Client: The target is 16S rRNA (guanine(966)-N(2))-methyltransferase RsmD from Flavobacteriales.

Target sequence: MRIISGILKGKHLKIPKSIKVRPTTDQSKEALFNILNNRFDFNKINILDLFSGTGAISFEFSSRGAKTIYSIDKNYNSIKFIKSFSIENNLNIKAIIADIFKSKLQFDIQFDIIFADPPYSYKEEYYHKLISILRIKLDNSKGSLLILEHPETITFTKDKNVIENRKYGGCSFTFFNL

Starting minibinder: MTLEEVAEKMLKLSDPQEILFVLYEAGFSDEEAVEVFERIAPRMEDRLLELFLEAFSNLIDEESAEKAREIYRERQ

A model of the two together, with the target as the first chain:
């Protein structure tokens, strides 16, 4: 896995074996950021990366100049890696060990993009629960873009806040107005 | 590292996230982590202990989380 663009373009992520997450493909990440590049000036936006895993999404945003990035995961090894990589490369990423479903974590800033890539084992009900929790916890970011990465077998066609859905080889990105 | 050595390192810190990192680096079970919590509870500043408990208890199994909450309440 590599960083595609920005100040860290071409840098490889040396992912520790202790991090047992499904890797986002370089192709799906590139496709996502091509869409986002057309919609945002990254220097002016705040990012929340939930279920950050290896940090691939956070690192891409940072490499492309995102203003503030919070990376949340309940897995210590994931957050340890993100923090170490950020220090080594002078990235301004705020990496926090937390369970988004249980934590009383609150944010004093507004986010423009919230990205979430929950475990593939999550059933459809958990995605709806996550969306509901985020609308409560991030009320000060109402109107921001929520992006869920999920299996293409899960759909949100009856959710009135869905903006669009994009499919890439067995996974989908669904865009919501938060 | 021993439980005592981990506890001593945790007591030198003032950021709940840094304290969590020290604890998790040791690789303890949830039960062992609560034992470490019991050692630090009488010695840590109250506001810091409360913030650490909130973060810590949400990351471990519920039986262990309840034990940690009981230790905190008994300190009061």
């Amino acid at each position: 896995m590599r960083i595609i663009s920005g100040i860290l373009k071409g840098k490889h992520l040396k992912i520790p074996k202790s991090i047992k997450v499904r890797p986002t493909t370089d192709q799906s990440k590139e496709a996502l950021f091509n869409i986002l590049n057309n919609r945002f000036d990254f220097n002016k936006i705040n990012i929340l990366d939930l279920f950050s895993g290896t940090g691939a999404i956070s690192f891409e945003f940072s490499s492309r100049g995102a203003k503030t990035i919070y990376s949340i995961d309940k897995n210590y090894n994931s957050i340890k890696f993100i923090k170490s990589f950020s220090i080594e490369n002078n990235l301004n990423i705020k990496a926090i060990i937390a369970d988004i479903f249980k934590s009383k974590l609150q944010f004093d800033i507004q986010f423009d993009i919230i990205f979430a890539d929950p475990p593939y084992s999550y059933k459809e009900e958990y995605y709806h629960k996550l969306i509901s929790i985020l609308r409560i916890k991030l009320d000060n970011s109402k109107g921001s873009l929520l992006i869920l990465e999920h299996p293409e077998t899960i759909t949100f066609t009856k959710d009135k806040n869905v903006i669009e859905n994009r499919k890439y080889g067995g996974c989908s990105f669904t865009f919501f107005n938060l | 590292m021993t439980l005592e050595e981990v506890a001593e390192k945790m007591l030198k810190l003032s950021d709940p996230q840094e304290i969590l990192f020290v604890l998790y680096e040791a690789g303890f079970s949830d039960e062992e982590a609560v034992e470490v919590f019991e050692r630090i509870a009488p010695r840590m500043e109250d506001r810091l202990l409360e913030l650490f408990l909130e973060a810590f208890s949400n990351l471990i199994d519920e039986e262990s989380a309840e034990k940690a909450r009981e230790i905190y309440r008994e300190r009061q």

Consultant: All structures and binding changes here are a computational model's predictions, not measurements.

Client: How would E to Y at binder position 18 change the interaction?

Consultant: It is predicted to weaken it. On helix 2, E18 has no steady contact, whereas Y18 meets target Y76. The pose shifts, and binder Q17 loses its packing against target I96 and its hydrogen bond to the I97 backbone, apparently a poor trade.

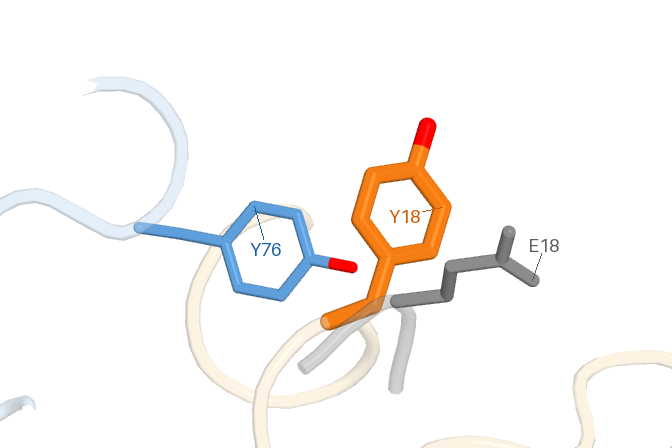
E to Y at position 18 beside target Y76, with the old binder overlaid on the new pose, the old side chain gray, the new orange and the target blue. Throughout, dashed lines are the polar contacts of just the one model drawn; the discussion ignores those that don't recur across predictions.

Client: If we make E to R at position 25, do we lose affinity?

Consultant: Yes, predicted affinity falls sharply. E25, on helix 2, grazes target Y76 and K80; with arginine, no reliable pose emerges. A positive charge near that lysine may be repelled.

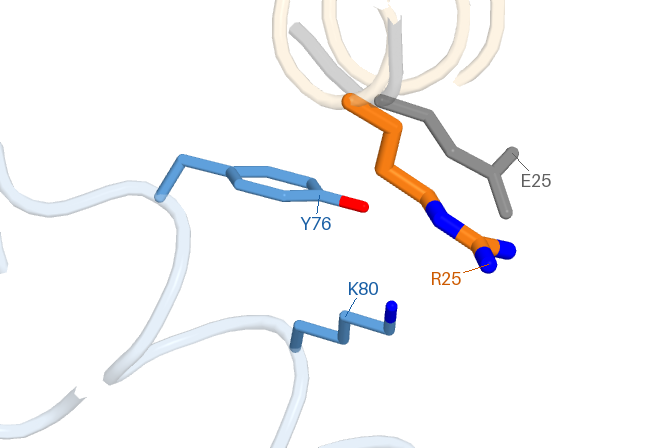
E to R at position 25, overlaid on the earlier pose near target Y76 and K80.

Client: Is binding better or worse with Q to N at position 17, L to E at position 20 and Y to I at position 24?

Consultant: Far worse, as modelled, with no dependable placement. In the reference, our best design so far, these helix 2 residues touch target I96, I97 and Y76. Shorter reach, charge beside a hydrophobic patch and a lost ring could each contribute.

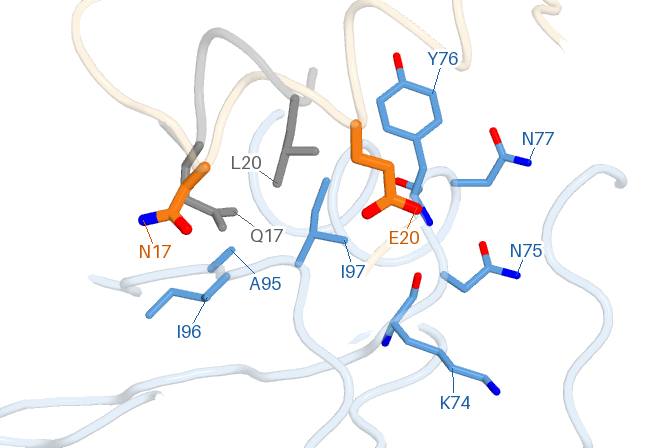
Q to N at position 17 and L to E at position 20, overlaid on the earlier pose near target Y76, I96 and I97.

Client: With F to E at position 21, Y to Q at position 24 and N to F at position 58, would the complex be more or less stable?

Consultant: Much less stable, by prediction, and its arrangement is uncertain. Binder F21 normally covers target Y76, I79, K80, K83 and I97, while binder Y24 meets target Y76 and binder N58 meets target K102. Removing two rings plausibly hurts, but no single mutation can be blamed.

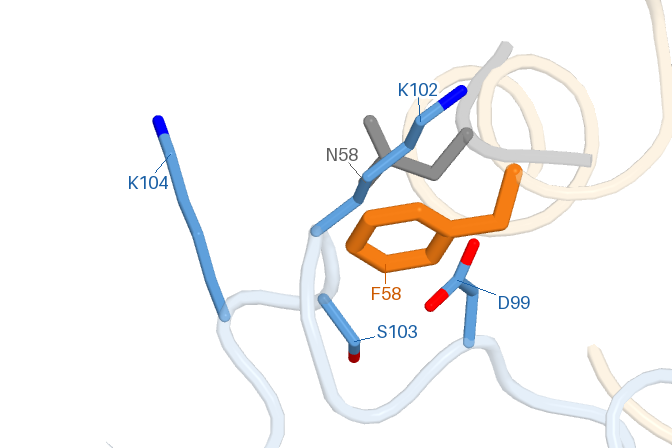
N to F at position 58, overlaid on the earlier pose near target D99 and K102.

Client: What would you expect from Q to W at position 17?

Consultant: Expect much weaker binding, with no convincing pose. Glutamine lies against target I96 and hydrogen-bonds to the I97 backbone; bulky tryptophan probably cannot reproduce that fit along the strand.

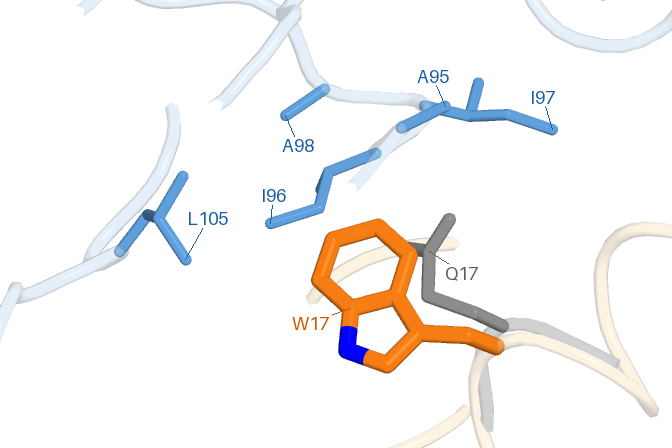
Q to W at position 17, overlaid on the earlier pose near target I96 and I97.

Client: How would N to M at position 58 change the interaction?

Consultant: It would weaken it, the model predicts. This helix 4 residue keeps target K102 and adds S103, but binder E54 loses its hydrogen bond to the target's K104 backbone. The longer side chain may disturb the fit against that loop.

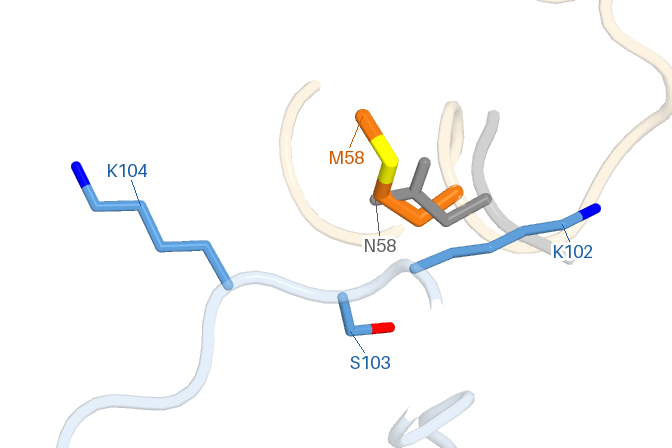
N to M at position 58, with target K102, S103 and K104.

Client: Does F to I at position 21 cost affinity?

Consultant: Yes, computed affinity falls. Isoleucine retains target K80 and K83 but loses Y76, I79 and I97, and binder E54's hydrogen bond disappears. Gains elsewhere, including a salt bridge from binder E25 to target K80, seemingly cannot replace the broad ring.

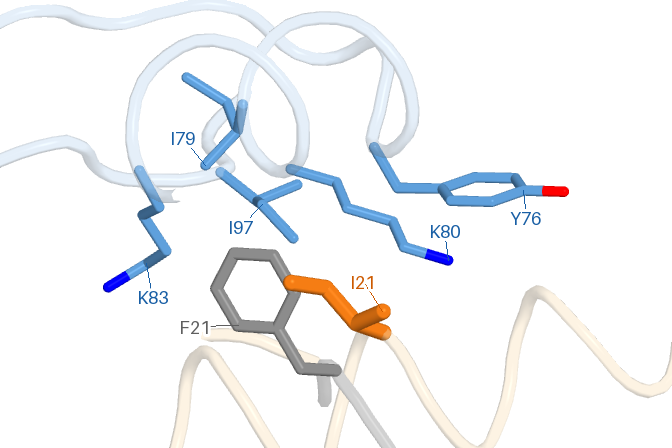
F to I at position 21, with target Y76, I79, K80, K83 and I97.

Client: Tell me whether L to Q at position 20 leaves binding better or worse than the reference.

Consultant: Far worse in the prediction, with no trustworthy pose. L20 only brushes target I97, so its contacts hardly explain this. Leucine may support the binder's own hydrophobic core.

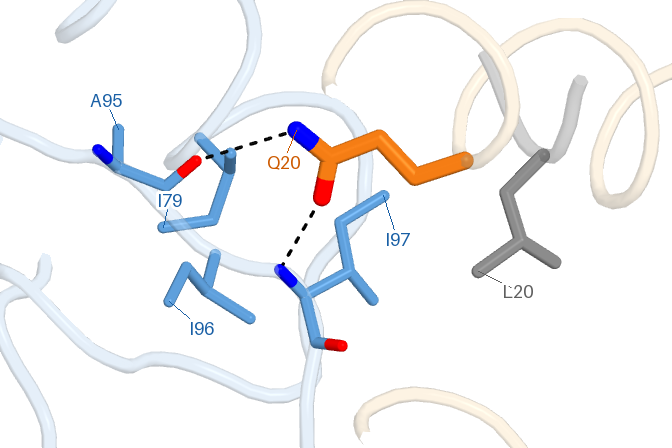
L to Q at position 20, with target I79, I96 and I97.

Client: Would L to M at position 59 make the complex more or less stable?

Consultant: Much less stable, as computed. Both side chains reach from helix 4 to target K74, I97 and A98, but the binder shifts. Despite new contacts elsewhere, binder Q17 loses target I96, and binder F21 loses target K83 and I97. Leucine's particular shape may seat the binder.

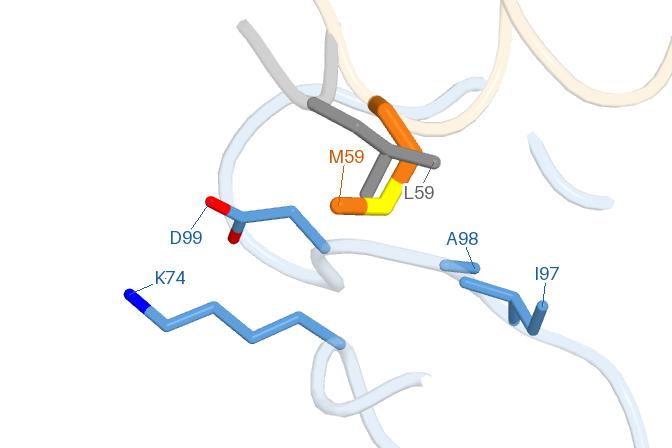
L to M at position 59, with target K74, I97 and A98.

Client: What would you expect from L to F at position 59?

Consultant: Expect far weaker binding; the model cannot place this variant reliably. The ring may be too large for leucine's spot against target K74, I97 and A98. As with methionine, being hydrophobic seems insufficient.

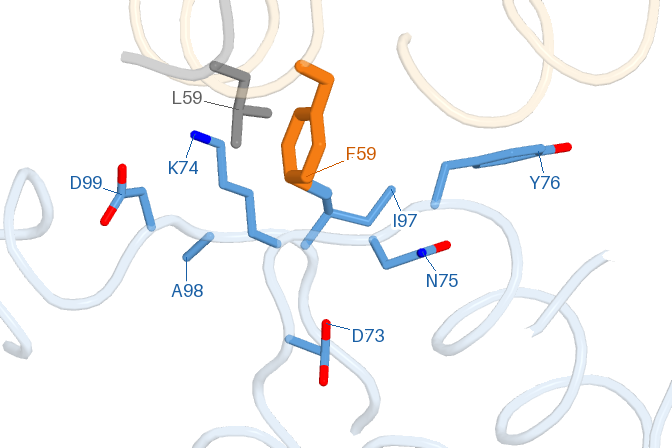
L to F at position 59, with target K74, I97 and A98.

Client: How would Y to F at position 24 change the interaction?

Consultant: It is predicted to strengthen it. The ring keeps target Y76 and adds I97, while binder E25 gains a salt bridge to target K80. Dropping the hydroxyl probably suits this hydrophobic patch. This variant becomes the reference.

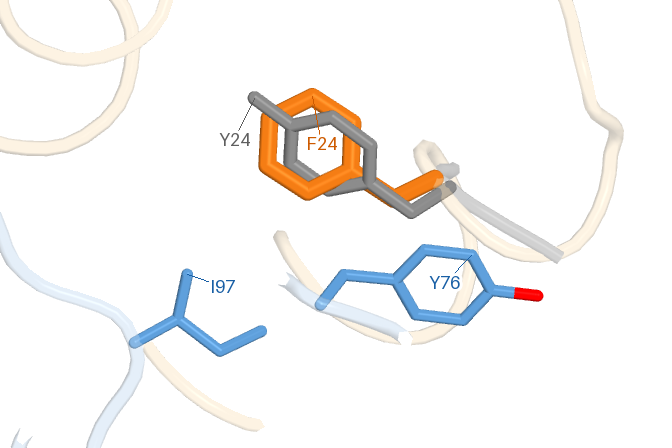
Y to F at position 24, with target Y76 and I97.

Client: If we make F to E at position 21, do we lose affinity?

Consultant: Yes, modelled affinity falls. In the current reference, F21 rests against target K80 and K83. Glutamate touches target Y76 and forms a salt bridge with K83, yet covering the lysines' hydrocarbon stems appears more valuable than pairing charges.

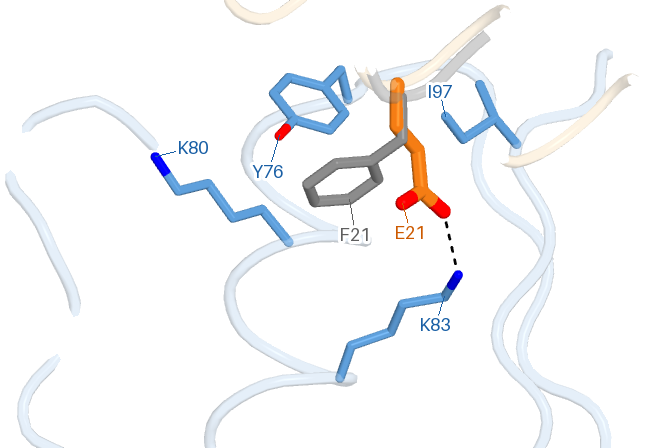
F to E at position 21, with target Y76, K80 and K83.

Client: Is binding better or worse with S to N at position 14, E to D at position 54 and A to Y at position 55?

Consultant: Better, by prediction, and all three carry forward. Loop position 14 makes no steady contact either way. Binder D54 preserves the packing and backbone hydrogen bond with target K104. On helix 4, Y55 reaches target A98 and L105, where alanine had no lasting contact, and binder L20 settles against target I97. The added aromatic surface is a plausible cause, but no variant isolates it.

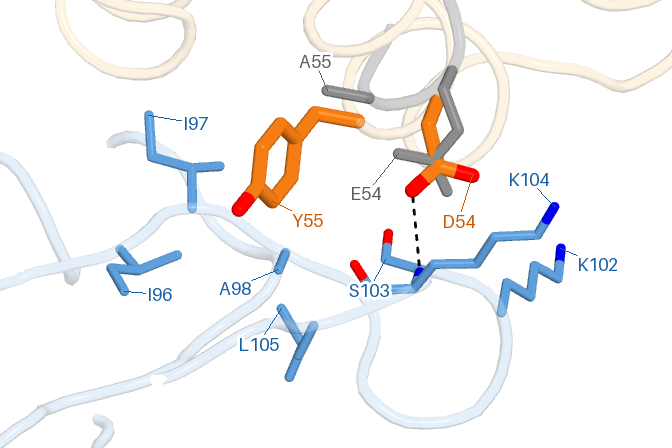
E to D at position 54 and A to Y at position 55, with target A98, K104 and L105.

Client: With A to K at position 33, would the complex be more or less stable?

Consultant: About equally stable, as modelled. Neither residue engages the target from helix 3. Binder F21 gains target I79 while binder F24 loses target I97. The reference keeps alanine.

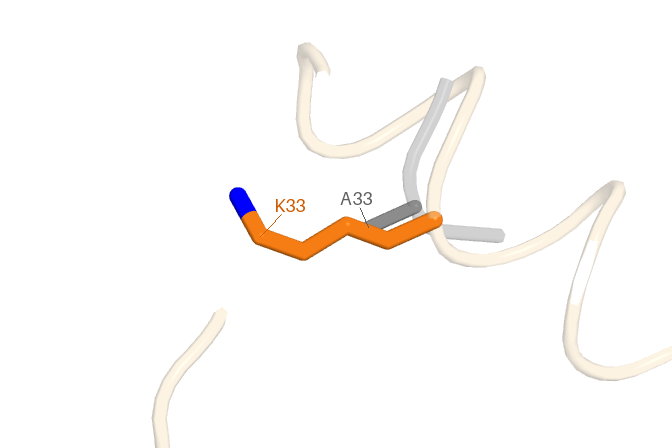
A to K at position 33, with no target residue close enough to draw.

Client: What would you expect from N to G at position 58?

Consultant: Expect stronger binding, probably, so glycine stays. Asparagine leans on target K102, whereas glycine only skims D99 and K102. Binder F21 gains target I97 as binder L20 loses it. Removing the side chain may ease the fit against the loop, though the contacts don't settle this.

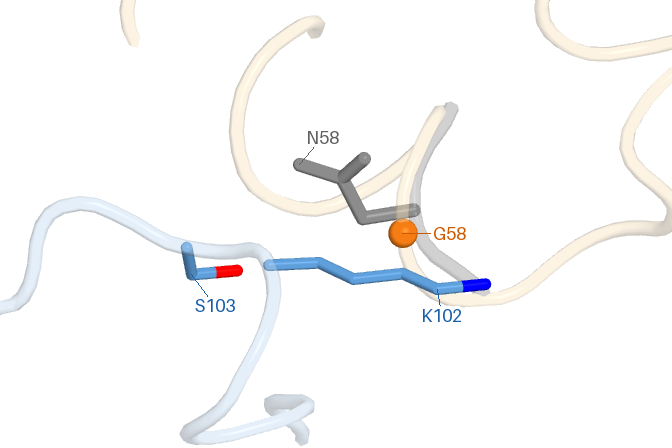
N to G at position 58, with target K102 and S103.

Client: Which design is best overall?

Consultant: That variant, predicted to bind far better than the start. It carries N14, F24, D54, Y55 and G58.

Final sequence: MTLEEVAEKMLKLNDPQEILFVLFEAGFSDEEAVEVFERIAPRMEDRLLELFLDYFSGLIDEESAEKAREIYRERQ

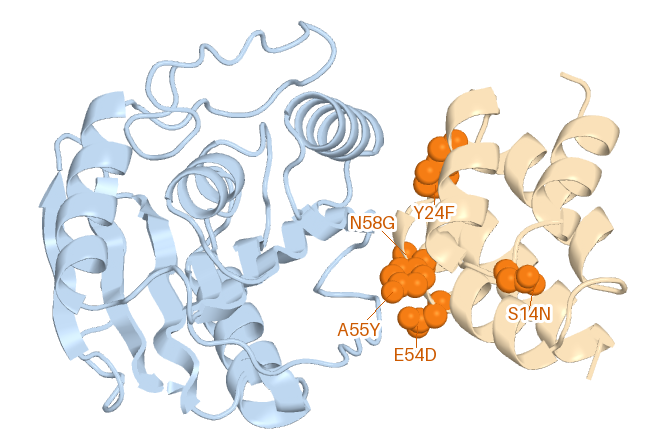
The final complex, with the target pale blue, the binder pale orange and side chains differing from the start as orange spheres.

Client: What does this target want from a binder?

Consultant: The predictions favor hydrophobic packing around target I97, supported by hydrogen bonds to the target's backbone. On binder helix 2, that means glutamine at 17 for the I97 backbone, leucine at 20, and phenylalanines at 21 and 24 against target I97 and the helix carrying Y76. On helix 4, they favor leucine at 59, glycine at 58 and, tested only within a group, aspartate at 54 for the target's K104 backbone with tyrosine at 55 against target A98 and L105.

They disfavor tryptophan at 17, tyrosine at 18, polarity at 20, losing the ring at 21, arginine at 25, methionine at 58, and even hydrophobic substitutes such as methionine or phenylalanine at 59.